# Fitting a nanobody to a plant dynein light chain

A tyrosine, set in a helix between two glycines, is the landmark of this site on a dynein light chain from Pentapetalae. The binder is a 112-residue nanobody. Its structures and binding effects are all computed estimates that only experiments could confirm.

Target: MLTVRILAADMPGFMQAHAFRCARTTLDSLEKFSSKHMAFNLKKEFDKGYGPAWHCIVGSSFGSFVTHSTGCFLYFSMDKLYILLFKTKVRSNAPH

Starting nanobody: EVQLVESGGGLVQAGGSLRLSCVASGITISNHEMAWYRQPPGNERDWVATIFDDESVYADSVKGRFTVSRDNAKNTLYLQMNSLEPEDTATYYCWDRLNDIWGQGTLVTVSS

Numbering is sequential along each chain, without an antibody scheme. Mutations are always in the nanobody, and each variant is made from and compared with the current lead, the best design so far.

## CDR1 and CDR2 beside the aromatic residues

The starting design has no reliable modelled pose, so its Glu33 (CDR1) and Phe52 (CDR2) have no known partners. What do E33L and F52H do?

Result: Predicted affinity increases greatly, and this variant becomes the current lead. Leu33 rests against target Tyr50, and His52 against target Phe14. Leucine probably suits an aromatic neighbor better than a charged glutamate does, though either mutation could be responsible.

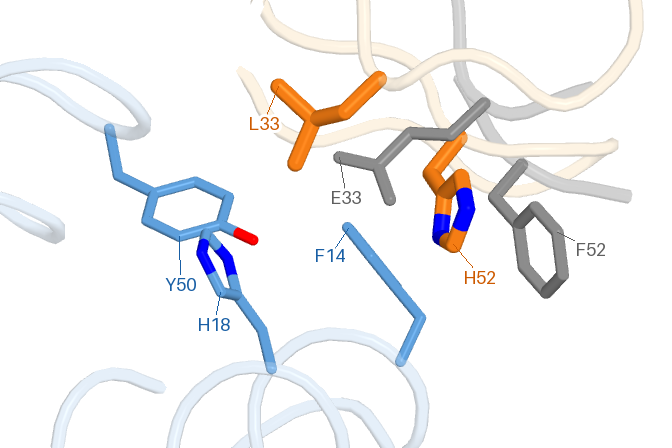
E33L and F52H by target Phe14, His18 and Tyr50, with old side chains gray, new ones orange and target residues blue. Here and below, any dashes link polar atoms that lie close in one sampled model; the text counts only contacts that most of the models share.

Ser56 in CDR2 has no lasting partner, while Arg97 in CDR3 forms a salt bridge with target Glu45. How does S56M with R97G fare?

Result: It comes out behind in the prediction. Neither new residue engages the target, and framework Trp47 loses its hydrogen bond to the backbone of target Gly49. The cost cannot be assigned to one mutation.

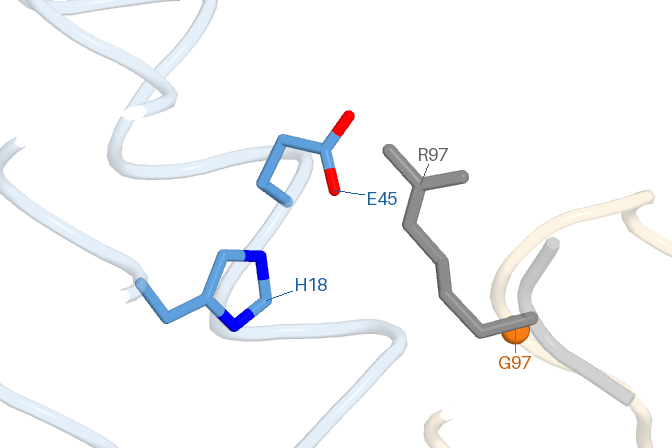
R97G near target His18 and Glu45.

Nanobody Thr50 in CDR2 hydrogen-bonds to the target's Gly49 backbone and touches its Tyr50; Glu55, also in CDR2, lies against target Phe14. What follows from T50V and E55Y?

Result: Predicted affinity decreases sharply, and no dependable pose remains. Valine has threonine's shape without its hydroxyl, which suggests that the hydrogen bond matters, although the tyrosine may contribute.

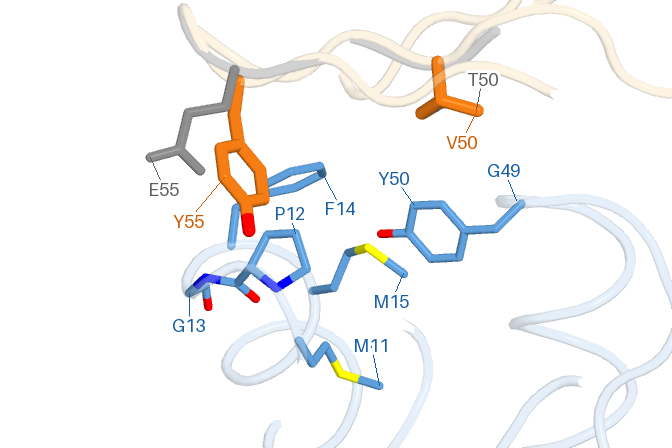
T50V and E55Y laid onto the earlier design's pose, near target Phe14, Met15, Gly49 and Tyr50.

Leu33 meets target Tyr50, and Glu55 meets target Phe14. What happens with rings at both, L33F and E55F?

Result: The variant falls behind in the prediction. Phe33 reaches target His18, Gly49 and Tyr50, and Phe55 touches target Phe14, but nanobody His52 loses that ring. The added bulk may displace an existing fit.

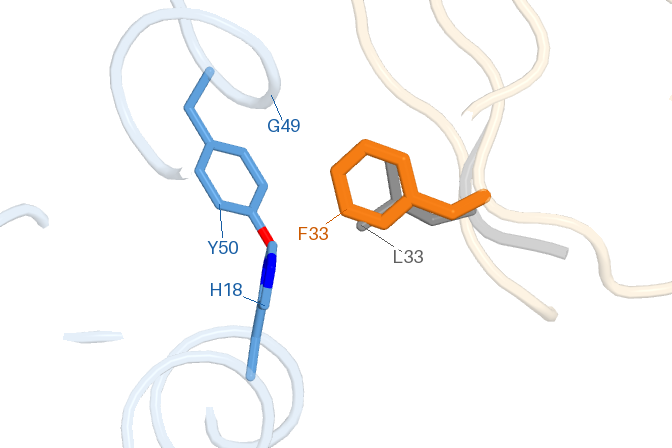
L33F among target His18, Gly49 and Tyr50.

## The backbone contact and the charged edge

Thr50 bonds to the target's Gly49 backbone, and Asp100 in CDR3 pairs with target Lys48. What is the effect of T50I and D100A?

Result: There is a large decrease in predicted affinity, and the binder cannot be placed reliably. Neither new side chain can make its predecessor's polar interaction; as with valine, the missing hydroxyl is a suspect.

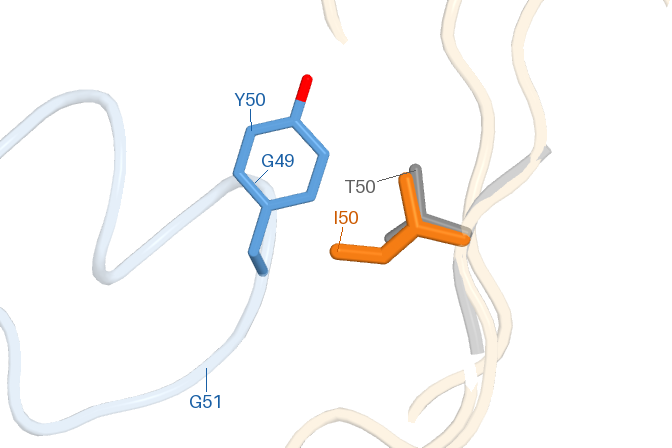
T50I laid onto the earlier design's pose, by target Gly49, Tyr50 and Gly51.

His52 touches target Phe14, and Arg97 pairs with target Glu45. Where do H52L and R97T leave the design?

Result: Far behind in the prediction. Leu52 still meets target Phe14, but Thr97 only grazes target Lys48. Nanobody Trp95 loses contact with target Gly49, and Asp100 loses its salt bridge, suggesting a wider shift in CDR3.

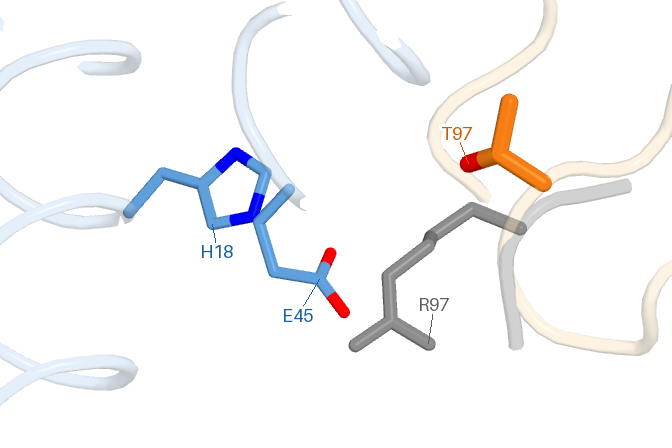
R97T near target His18 and Glu45.

Thr50 contacts target Gly49 and Tyr50, whereas Ser56 has no regular partner. How do T50A and S56F compare?

Result: Predicted affinity decreases steeply. Ala50 merely brushes target Gly49, Phe56 finds no partner, and nanobody Val57 loses target Phe14. Alanine is small, so crowding at position 50 is an unlikely cause; the absent hydroxyl is more plausible.

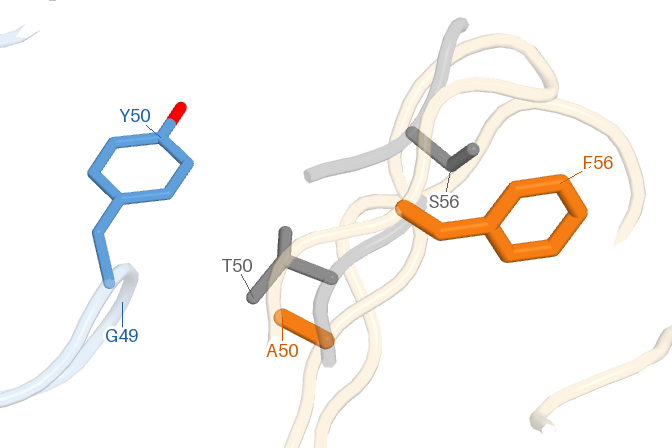
T50A and S56F, with target Gly49 and Tyr50.

## Around the rim of the aromatic patch

Leu33 and Glu55 lie against target Tyr50 and Phe14, respectively. What about L33Y with E55Y?

Result: This pair comes out far behind in the prediction, with no trustworthy pose. The tyrosines may need more room than this surface offers.

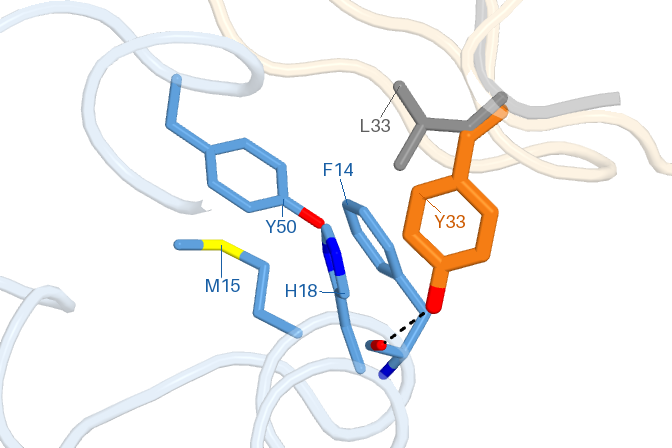
L33Y near target Phe14, Met15, His18 and Tyr50.

Neither Asn31 in CDR1 nor Ser56 contacts the target consistently. What do N31G and S56A change?

Result: Predicted affinity increases, making this the current lead. Both positions remain out of contact, while Arg97 now leans against target His18. An effect on loop shape is possible, but the contacts do not establish the cause.

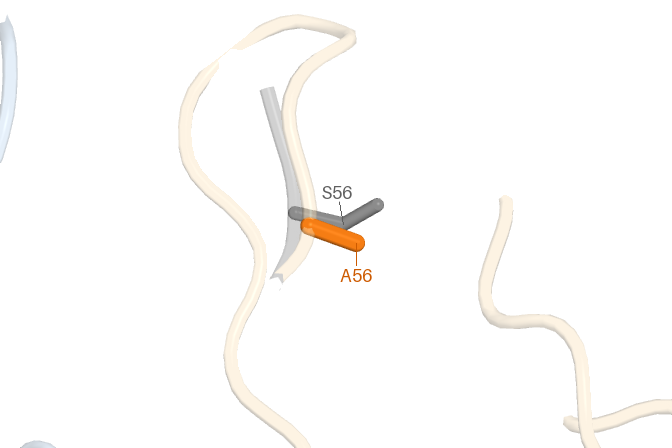
S56A, with no target residue close enough to be drawn.

Thr50 bonds to target Gly49, and Asp100 pairs with target Lys48. How does the design respond to T50S and D100G?

Result: Predicted affinity is essentially unchanged, so the current lead stays. Ser50 keeps both the backbone bond and the contact with target Tyr50. Gly100 makes no contact, and Arg97 loses target His18. The hydroxyl appears sufficient at position 50, and the Asp100 salt bridge seems dispensable.

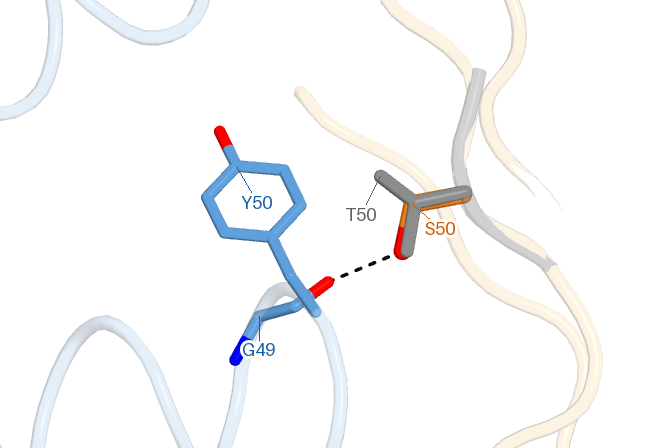
T50S by target Gly49 and Tyr50.

His52 touches target Phe14, and Val57 in CDR2 spans target Phe14, Met15 and Tyr50. What comes of H52I and V57L?

Result: The prediction puts this variant far behind. Ile52 still meets target Phe14, but Leu57 retains only target Tyr50, and Trp47 loses its backbone bond. Valine's compact branching may fit better here, though both aliphatic replacements of His52 have also accompanied large losses.

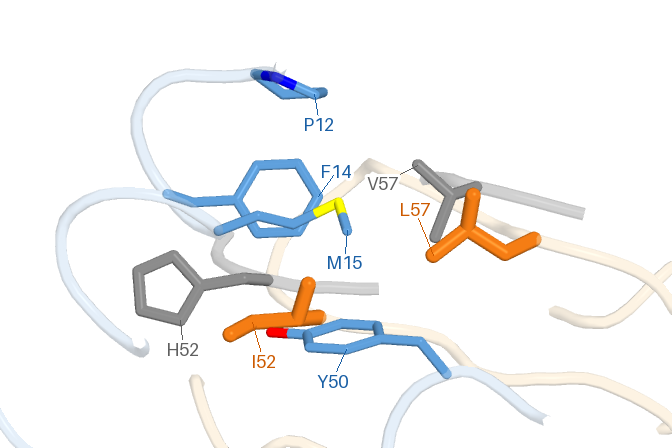
V57L and H52I near target Pro12, Phe14, Met15 and Tyr50.

With Leu33 against target Tyr50 and Glu55 against target Phe14, what do L33Y and E55N bring?

Result: Predicted affinity decreases markedly. Tyr33 leaves target Tyr50 to touch Phe14 and His18, hydrogen-bonding to the Phe14 backbone. Asn55 stays by that same phenylalanine. The new bond apparently cannot offset the changed fit.

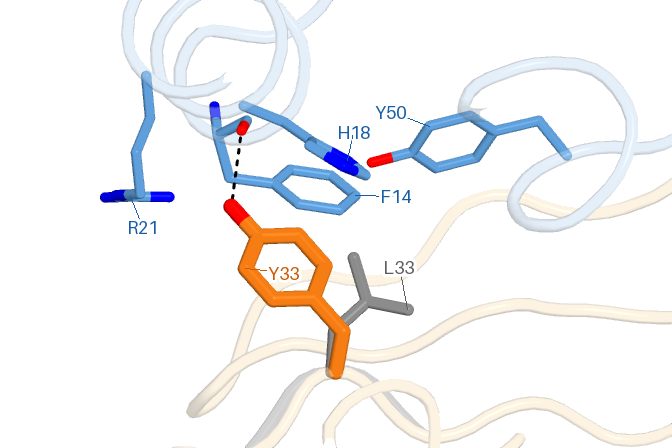
L33Y with target Phe14, His18, Arg21 and Tyr50.

## CDR3 and the surface around target Gly49

Arg97 hydrogen-bonds to target His18 and pairs with Glu45, while Asp100 pairs with target Lys48. What happens with R97A and D100Q?

Result: The variant draws about level in the prediction and is not carried forward. Ala97 has no partner, Gln100 only skims target Lys48, and Leu33 gains target Phe14. The salt bridges may be worth little, as is common where water competes for charges.

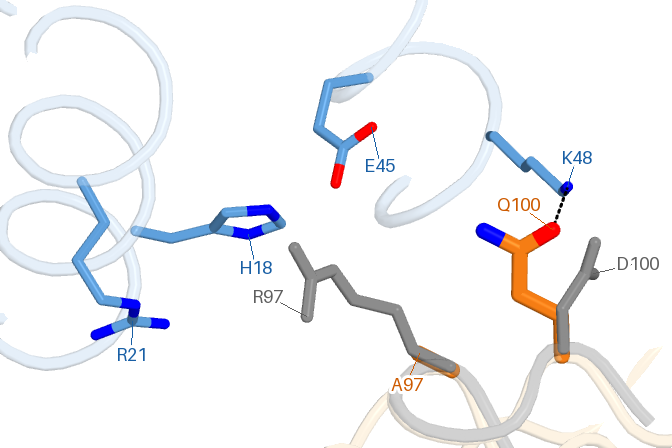
R97A and D100Q near target His18, Arg21, Glu45 and Lys48.

Leu33 and Thr50 both touch target Tyr50, and Thr50 also bonds to Gly49. How does L33F with T50G fare?

Result: Predicted affinity decreases. Phe33 contacts target Phe14, Gly49 and Tyr50, but Gly50 contacts nothing. Val57 loses target Met15 and Tyr50, and Arg97 trades its salt bridge for a hydrogen bond to target Tyr50. The rearrangement seems to compensate incompletely.

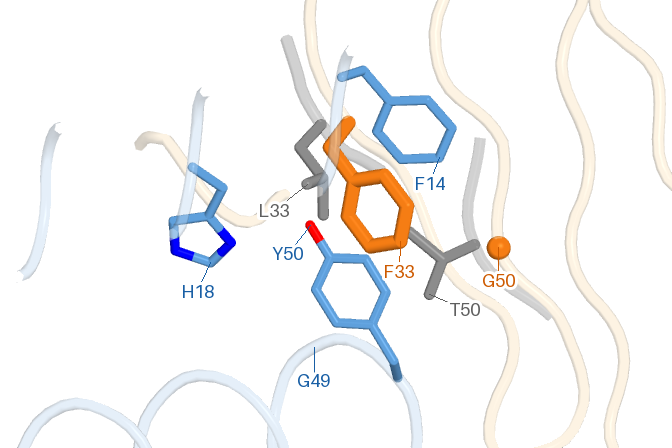
L33F and T50G by target Phe14, His18, Gly49 and Tyr50.

Thr50 holds the target's Gly49 backbone, and His52 meets its Phe14. What do T50I and H52M do?

Result: They leave the design far behind in the prediction, without a credible pose. This again fits a need for the hydroxyl, although methionine's share is unknown.

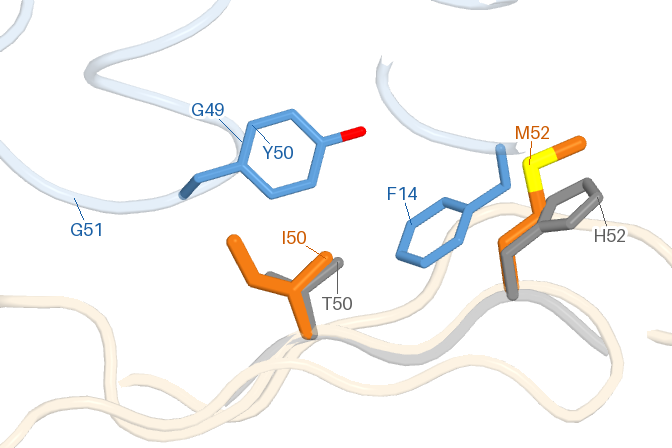
T50I and H52M laid onto the earlier design's pose, near target Phe14, Gly49, Tyr50 and Gly51.

Leu33 and Thr50 share target Tyr50 as a neighbor. What is the outcome of L33Q with T50I?

Result: A large drop in predicted affinity accompanies an uncertain placement. Glutamine puts a polar group where leucine met the ring, but isoleucine at 50, which has fared this way with every partner mutation, could be enough to explain it.

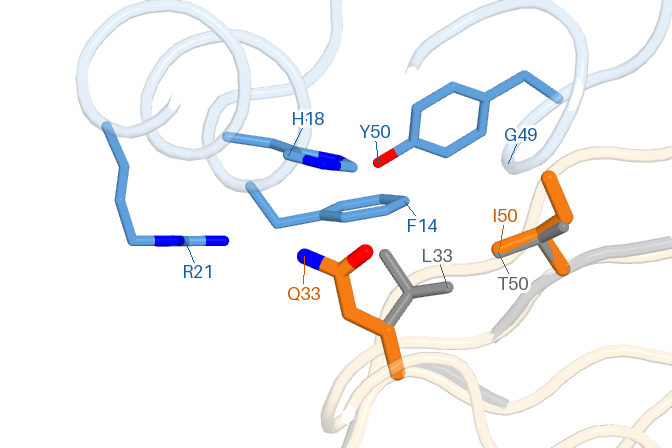
L33Q and T50I laid onto the earlier design's pose, near target Phe14, His18, Arg21, Gly49 and Tyr50.

Arg97 engages target His18 and Glu45, and Asp100 engages target Lys48. What if both become glycine, R97G and D100G?

Result: Predicted affinity holds roughly steady, and the current lead remains. Neither glycine contacts the target; Leu33 gains target Phe14, and Trp47 loses its backbone bond. The earlier loss with R97G may therefore reflect S56M, the charged Asp100 left in place, or the different parent design.

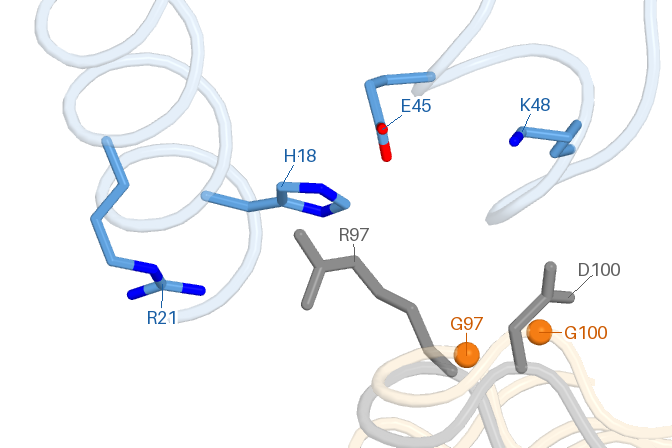
R97G and D100G near target His18, Arg21, Glu45 and Lys48.

Leu33 sits by target Tyr50, and Glu55 by target Phe14. How do L33F and E55R perform?

Result: The variant comes out far behind in the prediction. Phe33 reaches target His18, Gly49 and Tyr50, and Arg55 touches target Phe14. Val57 loses target Met15, and Arg97 loses target His18. The larger ring may crowd its neighbors, and the charge reversal may add to the cost.

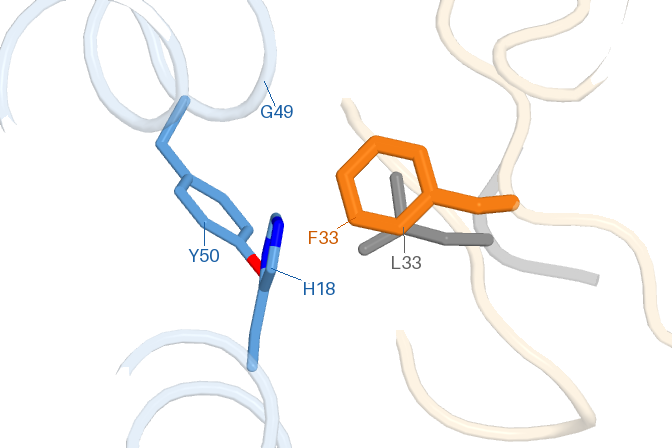
L33F beside target His18, Gly49 and Tyr50.

## What this target wants

The best design carries E33L, F52H, N31G and S56A. It is far ahead of the start in the prediction, with a moderately confident modelled interface.

Final nanobody: EVQLVESGGGLVQAGGSLRLSCVASGITISGHLMAWYRQPPGNERDWVATIHDDEAVYADSVKGRFTVSRDNAKNTLYLQMNSLEPEDTATYYCWDRLNDIWGQGTLVTVSS

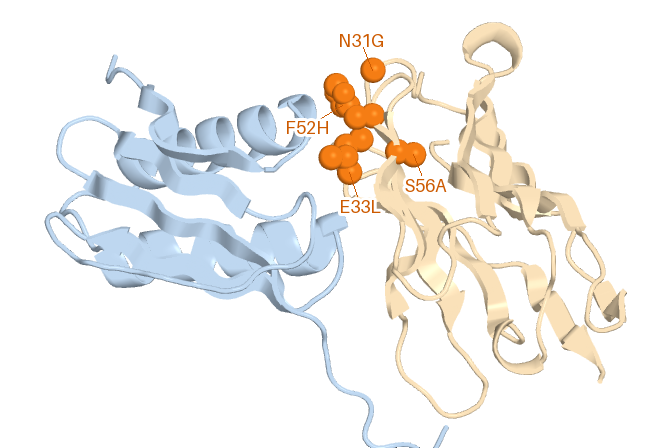
The whole final complex, with the target pale blue, the binder pale orange and side chains that differ from the start as orange spheres.

The predictions favor a close fit over target Phe14, Met15 and Tyr50. On the nanobody, that means a medium aliphatic Leu33, the ring of His52, a compact Val57 and a retained Glu55. Position 50 appears to need a small hydroxyl side chain, threonine or serine, to reach the target's Gly49 backbone. Framework Tyr37 and Trp47 bond to the backbones of target Lys48 and Gly49, and Trp95 rests against Lys48, though these nanobody residues go untested.

The predictions also favor small residues at nanobody positions 31 and 56, while the charges at 97 and 100 can be removed together at little computed cost. They argue against aromatic rings at 33, aliphatic replacements at 52, leucine at 57, replacing Glu55 and, most consistently, losing the hydroxyl at 50. Because every mutation comes paired with another, each of these preferences remains an inference.